Single substitutions in a minibinder against a PB1 domain-containing protein

Target, a PB1 domain-containing protein from Percomorphaceae, possibly one domain of it: MHTAGMLASNGSIMDLDSELVKIKAHYRGDMLIADLAATVNFVELREEVRKMCSVAKQQPITLKWIDDEGDPCTISSQMELEEAFRIYNRTKRSGLLLHVFPSIPERPGMPCPGEDSE

Starting binder, 94 residues: QARVRRNGGDDLDEEELRLLWILFDDYQANRARKFEAWLAMKRAKFERKHGGSPGWEAQWERRRAKHTAEFERQAAAREAAFRADIEKLRRAMQ

Structure prediction before any mutation:
């Protein structure tokens, strides 16, 4: 539950262990709010958000947020999570606002079964 | 250890609603891009099977139109659901 970069910054990691990040996750018209340790990794965050929103374990989800320049961004890796936390910390927002989406399926706009066999 | 709570309206403001709309519009655009890529793949496959026949382009156009109509129905349903979600959040703010 650590990354090489986090280990290299022991003092920084110890400082972050005492701090919380407020996560505001929107899913299907519900805003669910939790304070998570700032040391949370991406896999832990995604699964905590899935649990918060009562999303089925087999349903892939995508986490999206707006950065400080107003651009839509995705959190899909540890590196992207760390960037989101850095921006969140300097923007003084009341929480990191995430929108939870079902991940886009491989077959968007599904054809009728057997269409390819025609 | 995480204290999860459902928003009672106090932690949500109009700017956050605006941000949710931006994220939804981005999500719909991403689905549309993936749909167009999927259509391009389906067209290439259809052309490999039928491209020597007169009229294959018209036949493909009919299939493309069916796929597009279904995608557009799904996109409209997603937007209607999202608008309902936003109204639910707005009621919680009041």
């Amino acid at each position: 539950m650590h990354t090489a970069g986090m280990l290299a910054s022991n003092g920084s990691i110890m400082d972050l262990d005492s701090e919380l990040v407020k996560i505001k996750a929107h899913y299907r018209g519900d805003m669910l709010i939790a304070d998570l340790a700032a040391t949370v990794n991406f896999v832990e965050l995604r699964e905590e958000v899935r649990k918060m929103c009562s999303v089925a374990k087999q349903q892939p989800i995508t986490l999206k947020w707006i950065d400080d320049e107003g651009d839509p961004c995705t959190i899909s890796s540890q590196m992207e999570l760390e960037e989101a936390f850095r921006i969140y910390n300097r923007t003084k927002r009341s929480g990191l606002l995430l929108h939870v989406f079902p991940s886009i399926p491989e077959r968007p706009g599904m054809p009728c079964p057997g269409e390819d066999s025609e | 250890q995480a204290r999860v709570r459902r928003n009672g309206g106090d932690d949500l403001d109009e700017e956050e609603l605006r941000l949710l709309w931006i994220l939804f519009d981005d999500y719909q655009a991403n689905r549309a891009r993936k749909f167009e890529a999927w259509l391009a793949m389906k067209r290439a496959k259809f052309e490999r099977k039928h491209g020597g026949s007169p009229g294959w382009e018209a036949q493909w156009e009919r299939r493309r139109a069916k796929h597009t109509a279904e995608f557009e129905r799904q996109a409209a349903a997603r937007e209607a659901a999202f608008r309902a979600d936003i109204e639910k959040l707005r009621r919680a703010m009041q």

The site spans several target strands and nearby loops. The binder's N-terminal loop pairs with the strand carrying target Met31 and Ile33. Its first helix crosses target Lys64, Ile66, Leu97, His99 and Phe101 and continues toward Ile104 and Pro108, while the end of its second helix meets target His26 and Arg28 to Asp30. None of these binders has been made or assayed, so all structures and binding effects are predictions.

The first mutant, E16R, replaces a glutamate in the binder's first helix that forms a salt bridge with target Lys24 and touches Leu97. Swap in this substitution and the binder is predicted to end up much weaker than the starting design. It has no reliable pose. The charge reversal probably turns attraction to target Lys24 into repulsion.

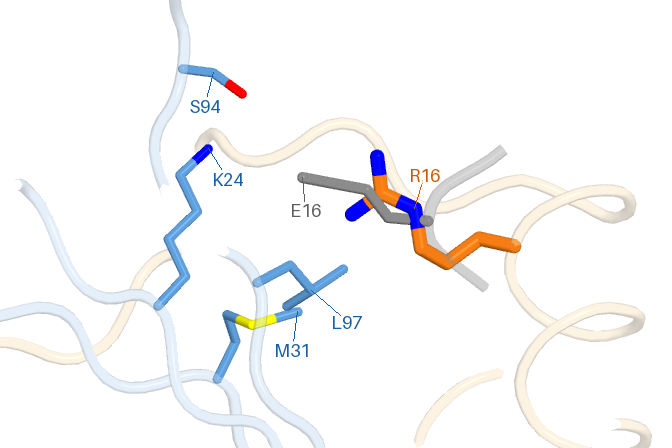
E16R near target Lys24, Met31 and Leu97, with the old side chain gray, the new one orange and target residues blue. The close-ups each come from a single predicted structure, whose polar contacts are dashed; the text goes by what most predictions agree on, which may be fewer bonds.

L89P alters a leucine near the end of the binder's second helix that rests against target His26, Gly29 and Asp30. Against the target, it makes for a far worse binder in the prediction, with no dependable placement. Proline lacks leucine's reach and a backbone NH, so it may both vacate the contact and disturb the helix.

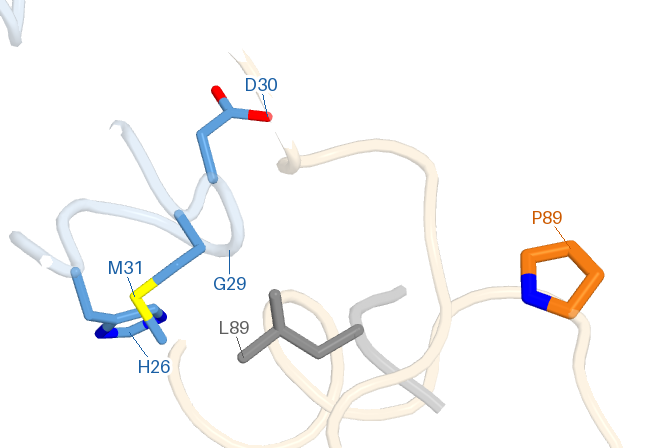
L89P laid onto the earlier design's pose, with target His26, Gly29, Asp30 and Met31.

F71A removes a ring from the binder's second helix that only grazes target Gly109. Predicted binding under this substitution is essentially preserved. Alanine makes no lasting target contact, which suggests that the ring adds little to the interface. The starting design remains the best design so far.

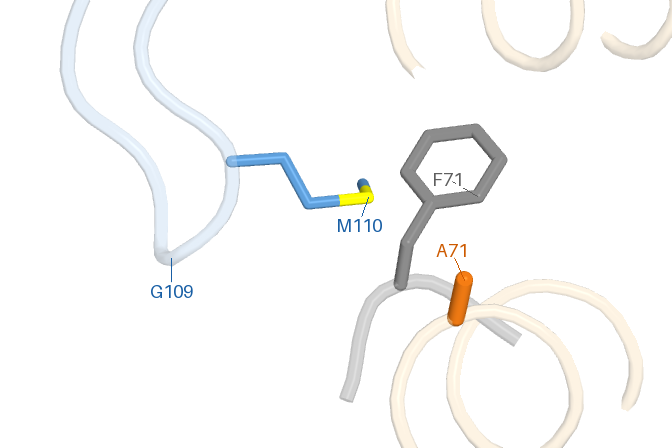
F71A with target Gly109 and Met110.

L89E puts a charge in place of the binder leucine that lies on target His26, Gly29 and Asp30. With it swapped in, the binder is expected to be far weaker, and its position on the target is uncertain. A carboxylate would be costly to bury and may be repelled by target Asp30. As with proline, leucine's nonpolar fit is probably lost.

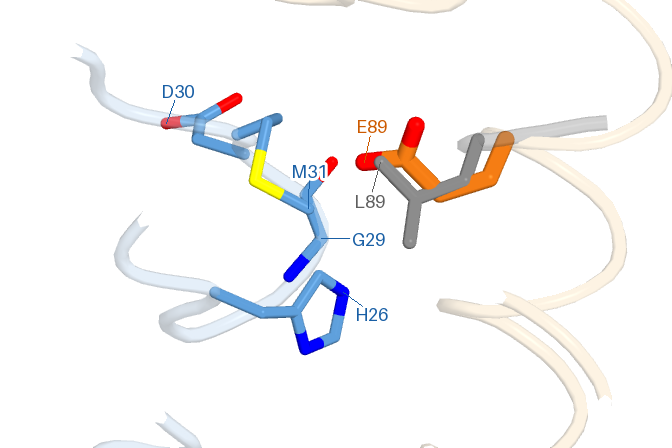
L89E with target His26, Gly29, Asp30 and Met31.

L23Y enlarges a leucine in the binder's first helix that is surrounded by target Lys64, Trp65, Ile66, Pro72, His99 and Phe101. The substitution makes for a much worse predicted binder, and no trustworthy pose emerges. This enclosed, largely nonpolar space probably cannot hold a longer, rigid ring with a hydroxyl at its tip.

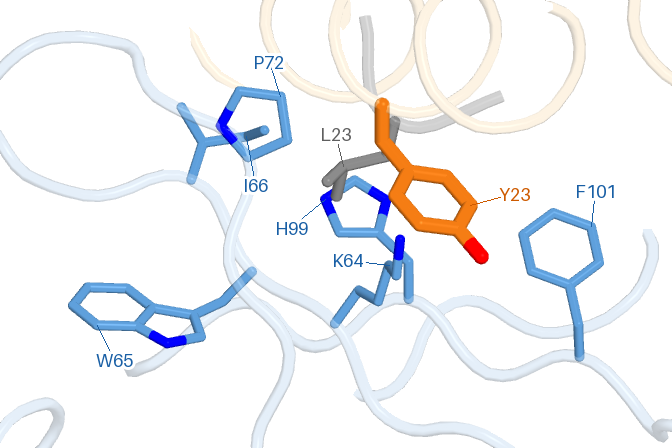
L23Y among target Lys64, Trp65, Ile66, Pro72, His99 and Phe101.

L20M changes the binder leucine one turn earlier, which contacts target His26, Leu97 and His99. Modelled binding is impaired. Methionine keeps only the His26 contact, and the binder shifts. Binder Glu16 gains packing against target Lys24, but binder Leu19 leaves target Leu97, Leu23 leaves Phe101, and Tyr27 loses its hydrogen bond to the Pro102 backbone. Leucine's branched shape appears to seat the helix in a way that hydrophobicity alone does not.

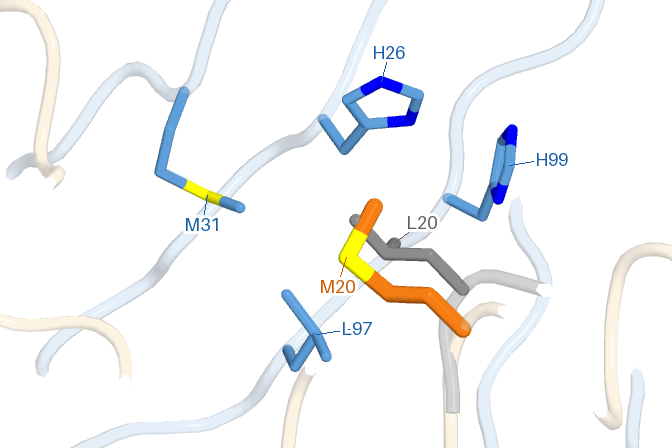
L20M with target His26, Met31, Leu97 and His99.

F71Y adds a hydroxyl to the binder ring that brushes target Gly109. Swap it in and the mutant is predicted to bind much like the best design so far. Tyrosine finds no stable partner on the target. The backbone hydrogen bond from binder Asn7 to target Met31 and the contact of binder Trp38 with target Pro111 drop out at no evident cost. Like alanine, tyrosine points to a peripheral position.

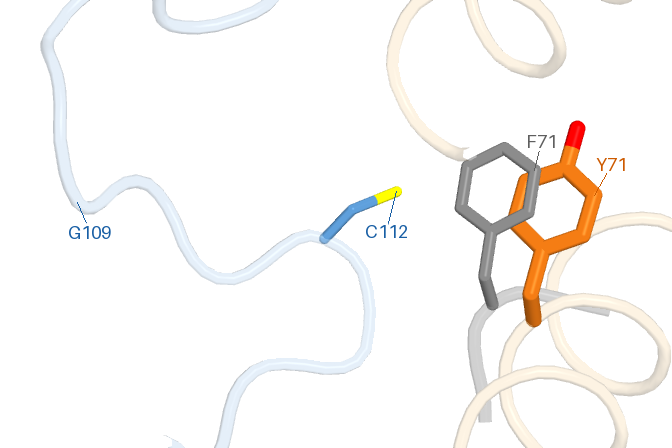
F71Y with target Gly109 and Cys112.

R6K alters an arginine in the binder's N-terminal loop that pairs with target Asp30 and leans on Leu32. Against the target, it leaves the binder about unchanged in the computation. Lysine lacks the salt bridge and only skims target Met31 and Leu32, while binder Trp38 picks up target Met110. This salt bridge seems dispensable, at least while the positive charge remains.

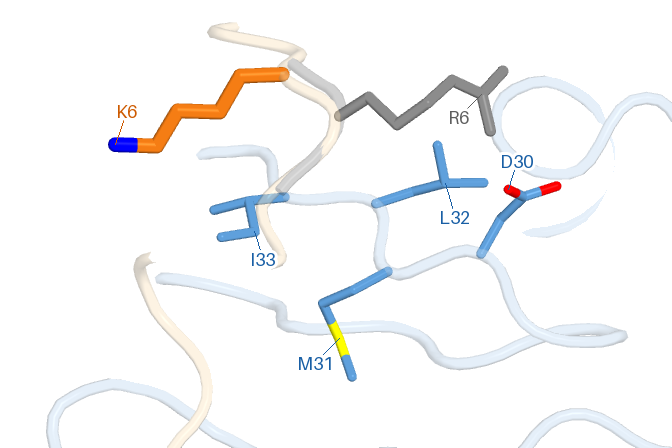
R6K with target Asp30, Met31, Leu32 and Ile33.

K34H replaces a lysine in the binder's first helix that lies against target Ile104 and Pro108. Predicted binding under K34H is improved, and this mutant becomes the best design so far. Histidine keeps the same partners, and binder Trp38 loses target Pro111, so the contacts do not explain the gain. A flat, mostly uncharged ring may suit this nonpolar loop surface better than a flexible cation.

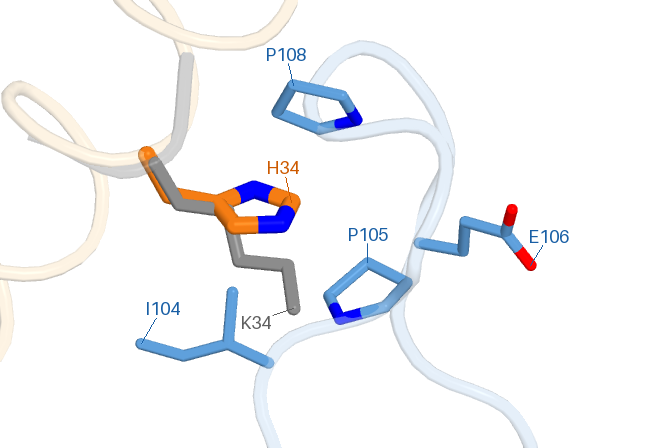
K34H with target Ile104, Pro105, Glu106 and Pro108.

R18D, made on the K34H design, reverses a charge in the binder's first helix at a residue with no persistent target contact. With the swap, the binder is expected to bind about as well as before. Aspartate also stays clear of the target, which probably explains why the charge matters so little.

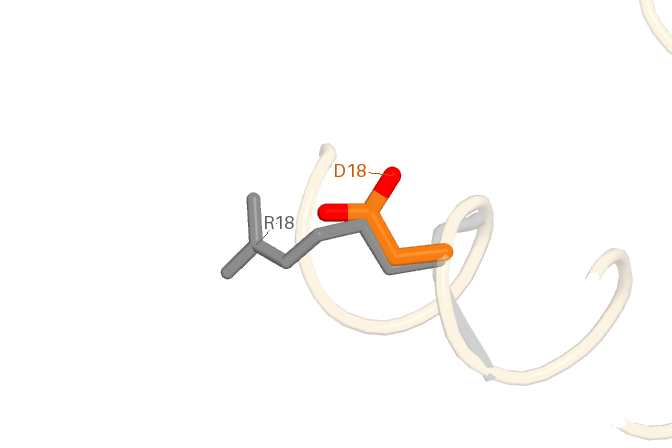
R18D, with no target residue close enough to be drawn.

L89I substitutes an isomer for binder Leu89, which in this design touches target His26 and Gly29. It makes for a far worse predicted binder. Isoleucine contacts target Met31 instead. Binder Asn7 loses its packing with target Met31, Asp11 with Ile33, and Leu20 with His99. Binder Trp38 reaches target Gly109 and binder Arg78 pairs with target Glu115, evidently without compensating. Together with proline and glutamate, this suggests that the position needs leucine's particular shape as well as its nonpolar character.

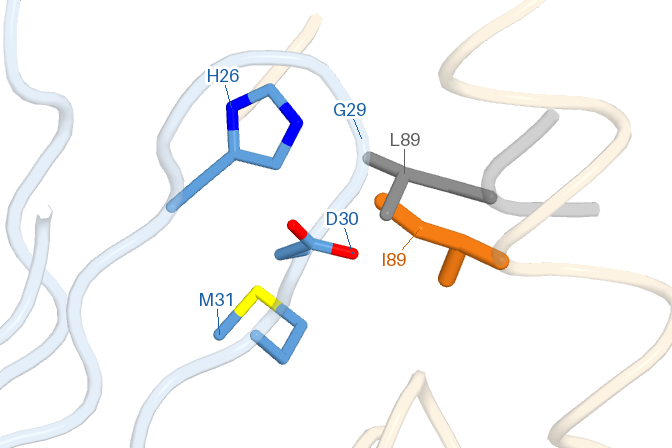
L89I with target His26, Gly29, Asp30 and Met31.

H34I replaces the binder histidine that sits against target Ile104 and Pro108. Computed binding is impaired. Isoleucine holds Ile104 but not Pro108, and in the binder's loop Arg5 and Asn7 lose packing with target Ile33 and Met31, respectively. Removing lysine's charge is thus unlikely to be the whole benefit of histidine, whose ring shape or polar atoms may also count.

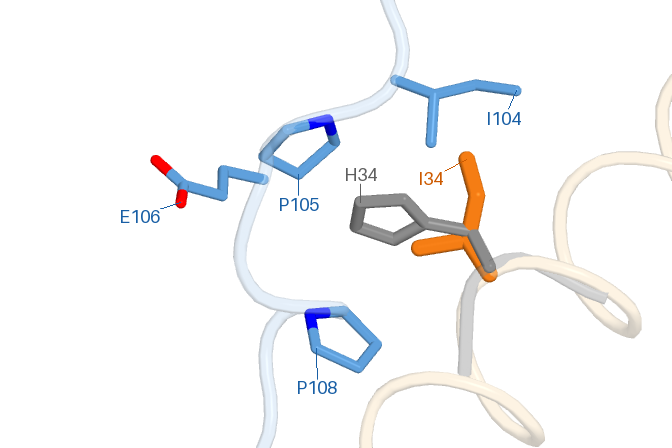
H34I with target Ile104, Pro105, Glu106 and Pro108.

N7A trims a binder loop residue that touches target Met31 and Ile33 and shares a backbone hydrogen bond with Met31. Swap in N7A and the binder is predicted to end up stronger, making K34H+N7A the best design so far. Alanine retains all of these contacts. Farther away, binder His34 gains a hydrogen bond to the backbone of target Met110 and a contact with Cys112, and binder Ala37 takes over from Trp38 against target Pro108. The strand pairing needs only the backbone, and a methyl group probably suits its hydrophobic neighbors better than an amide.

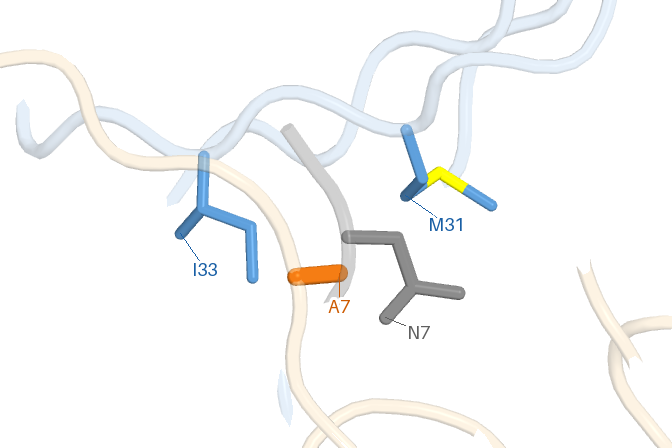
N7A with target Met31 and Ile33.

L12I, made on K34H+N7A, changes a binder loop leucine that rests on target Met31. Against the target, the modelled binder is effectively unchanged. Isoleucine makes the same contact, so this position appears to accept either branching pattern.

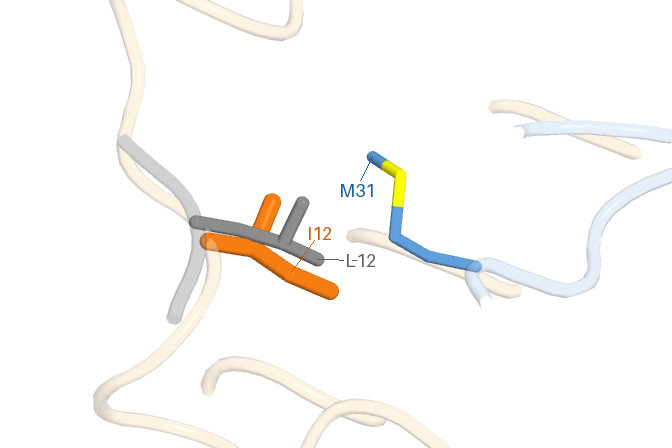
L12I with target Met31.

F82H replaces a phenylalanine in the binder's second helix that presses against target His99. Predicted binding is improved, and K34H+N7A+F82H becomes the best design so far. The histidine itself makes only marginal contact with His99. However, the backbone of binder Leu20 now hydrogen-bonds to target His99, and binder Phe24 and Asp26 gain packing with target Phe101 and Lys64. Binder Ile22 leaves target Pro72, Leu23 leaves Phe101, and His34 loses its hydrogen bond to Met110. The smaller ring may let the first helix settle more favorably around target His99.

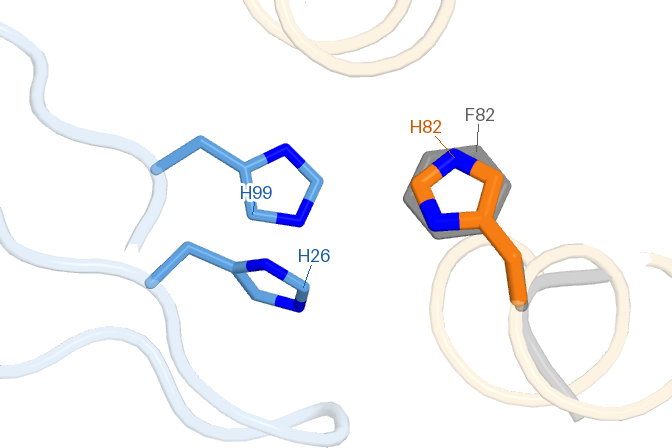
F82H with target His26 and His99.

L20N, made on this triple mutant, alters the binder leucine that contacts target His26, Leu97 and His99 and bonds to His99 through its backbone. With asparagine swapped in, the binder is expected to be weaker. The new residue touches His26 and His99 and hydrogen-bonds to the latter, but loses Leu97. Binder Phe24 gives way to Leu23 at target Phe101, and binder Arg6 and His34 regain target Leu32 and Pro108. Methionine here also lost target Leu97, so that hydrophobic contact is probably an important part of leucine's contribution.

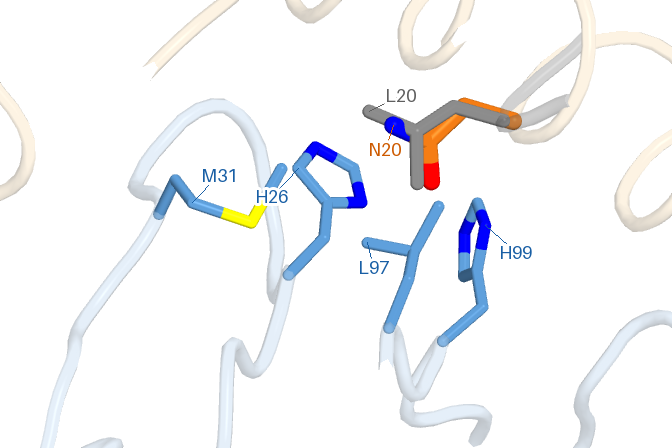
L20N with target His26, Met31, Leu97 and His99.

Q1E places a negative charge on the binder's first residue, which has no regular contact with the target. It makes for a binder of about the same predicted strength. Glutamate is equally unengaged, as is plausible for an exposed chain end.

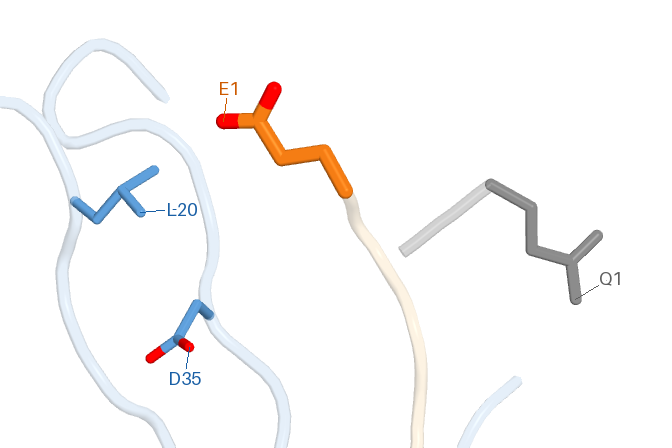
Q1E, with the old binder laid onto the new pose, near target Leu20 and Asp35.

A37I enlarges an alanine in the binder's first helix that has no consistent target contact in the current design. Modelled binding is roughly preserved, and the substitution is not kept. Isoleucine reaches target Pro108, and binder Met41 meets target Pro108 and Gly109. Extra contact at this edge of the site apparently adds little.

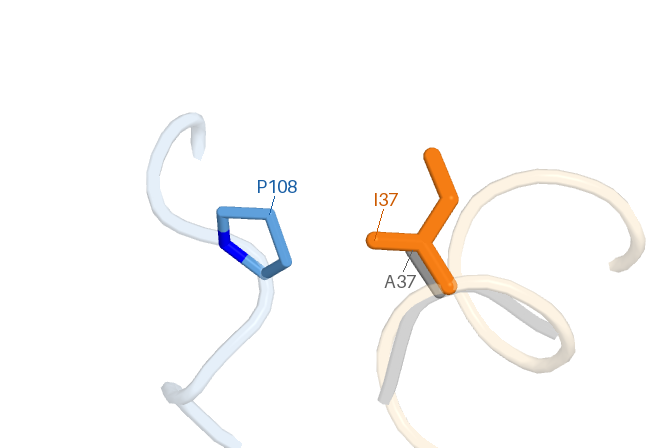
A37I with target Pro108.

Y27G removes a binder side chain that lies against target Phe101 and Ile104 and hydrogen-bonds to the backbone of Pro102. Swap in glycine and the predicted binder ends up far weaker. The residue now only grazes target Lys64, and the pose moves. Binder Leu20 loses both its packing and its hydrogen bond with target His99, and binder Arg6 replaces Val4 against target Leu32. Tyrosine probably anchors the helix through both ring and hydroxyl, although glycine may also destabilize the helix itself.

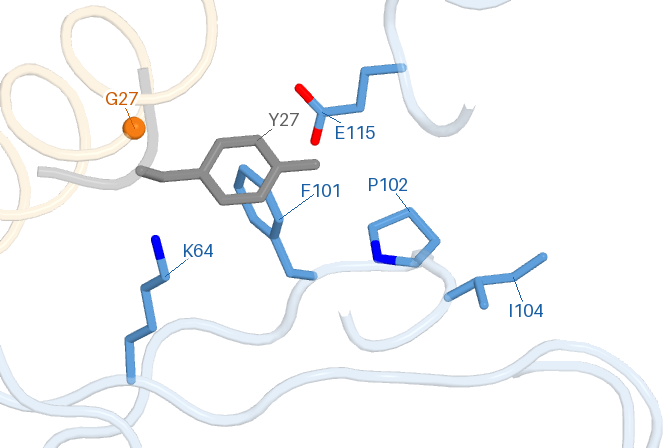
Y27G with target Lys64, Phe101, Pro102, Ile104 and Glu115.

The best design overall is K34H+N7A+F82H, which has a confidently modelled interface and is predicted to bind far better than the starting design: QARVRRAGGDDLDEEELRLLWILFDDYQANRARHFEAWLAMKRAKFERKHGGSPGWEAQWERRRAKHTAEFERQAAAREAAHRADIEKLRRAMQ

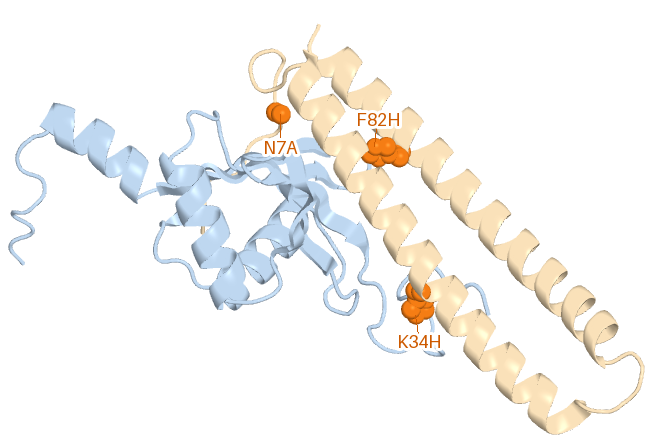
The final complex, with the target pale blue, the binder pale orange and side chains that differ from the start as orange spheres.

For this target, the predictions favor a closely fitted first helix. It carries Leu20 against target His26, Leu97 and His99, Leu23 in the space beside target Ile66 and Pro72, and Tyr27 across target Phe101 and Ile104 with a hydrogen bond to Pro102. They also favor an acidic residue at binder position 16, facing target Lys24, and leucine specifically at binder position 89, beside target His26 and Gly29. Around this core, they prefer alanine at binder position 7 in the loop that pairs with target Met31 and Ile33, histidine at position 34 by target Ile104, and histidine over phenylalanine at position 82 near target His99.

The changes predicted to be harmful are a positive charge opposite target Lys24, a bulky aromatic at binder position 23, loss of the Tyr27 side chain, isoleucine at position 34, and every replacement tried for Leu20 or Leu89, even the conservative ones. Binder positions 1, 6, 12, 18, 37 and 71 accept the substitutions tried with little computed effect.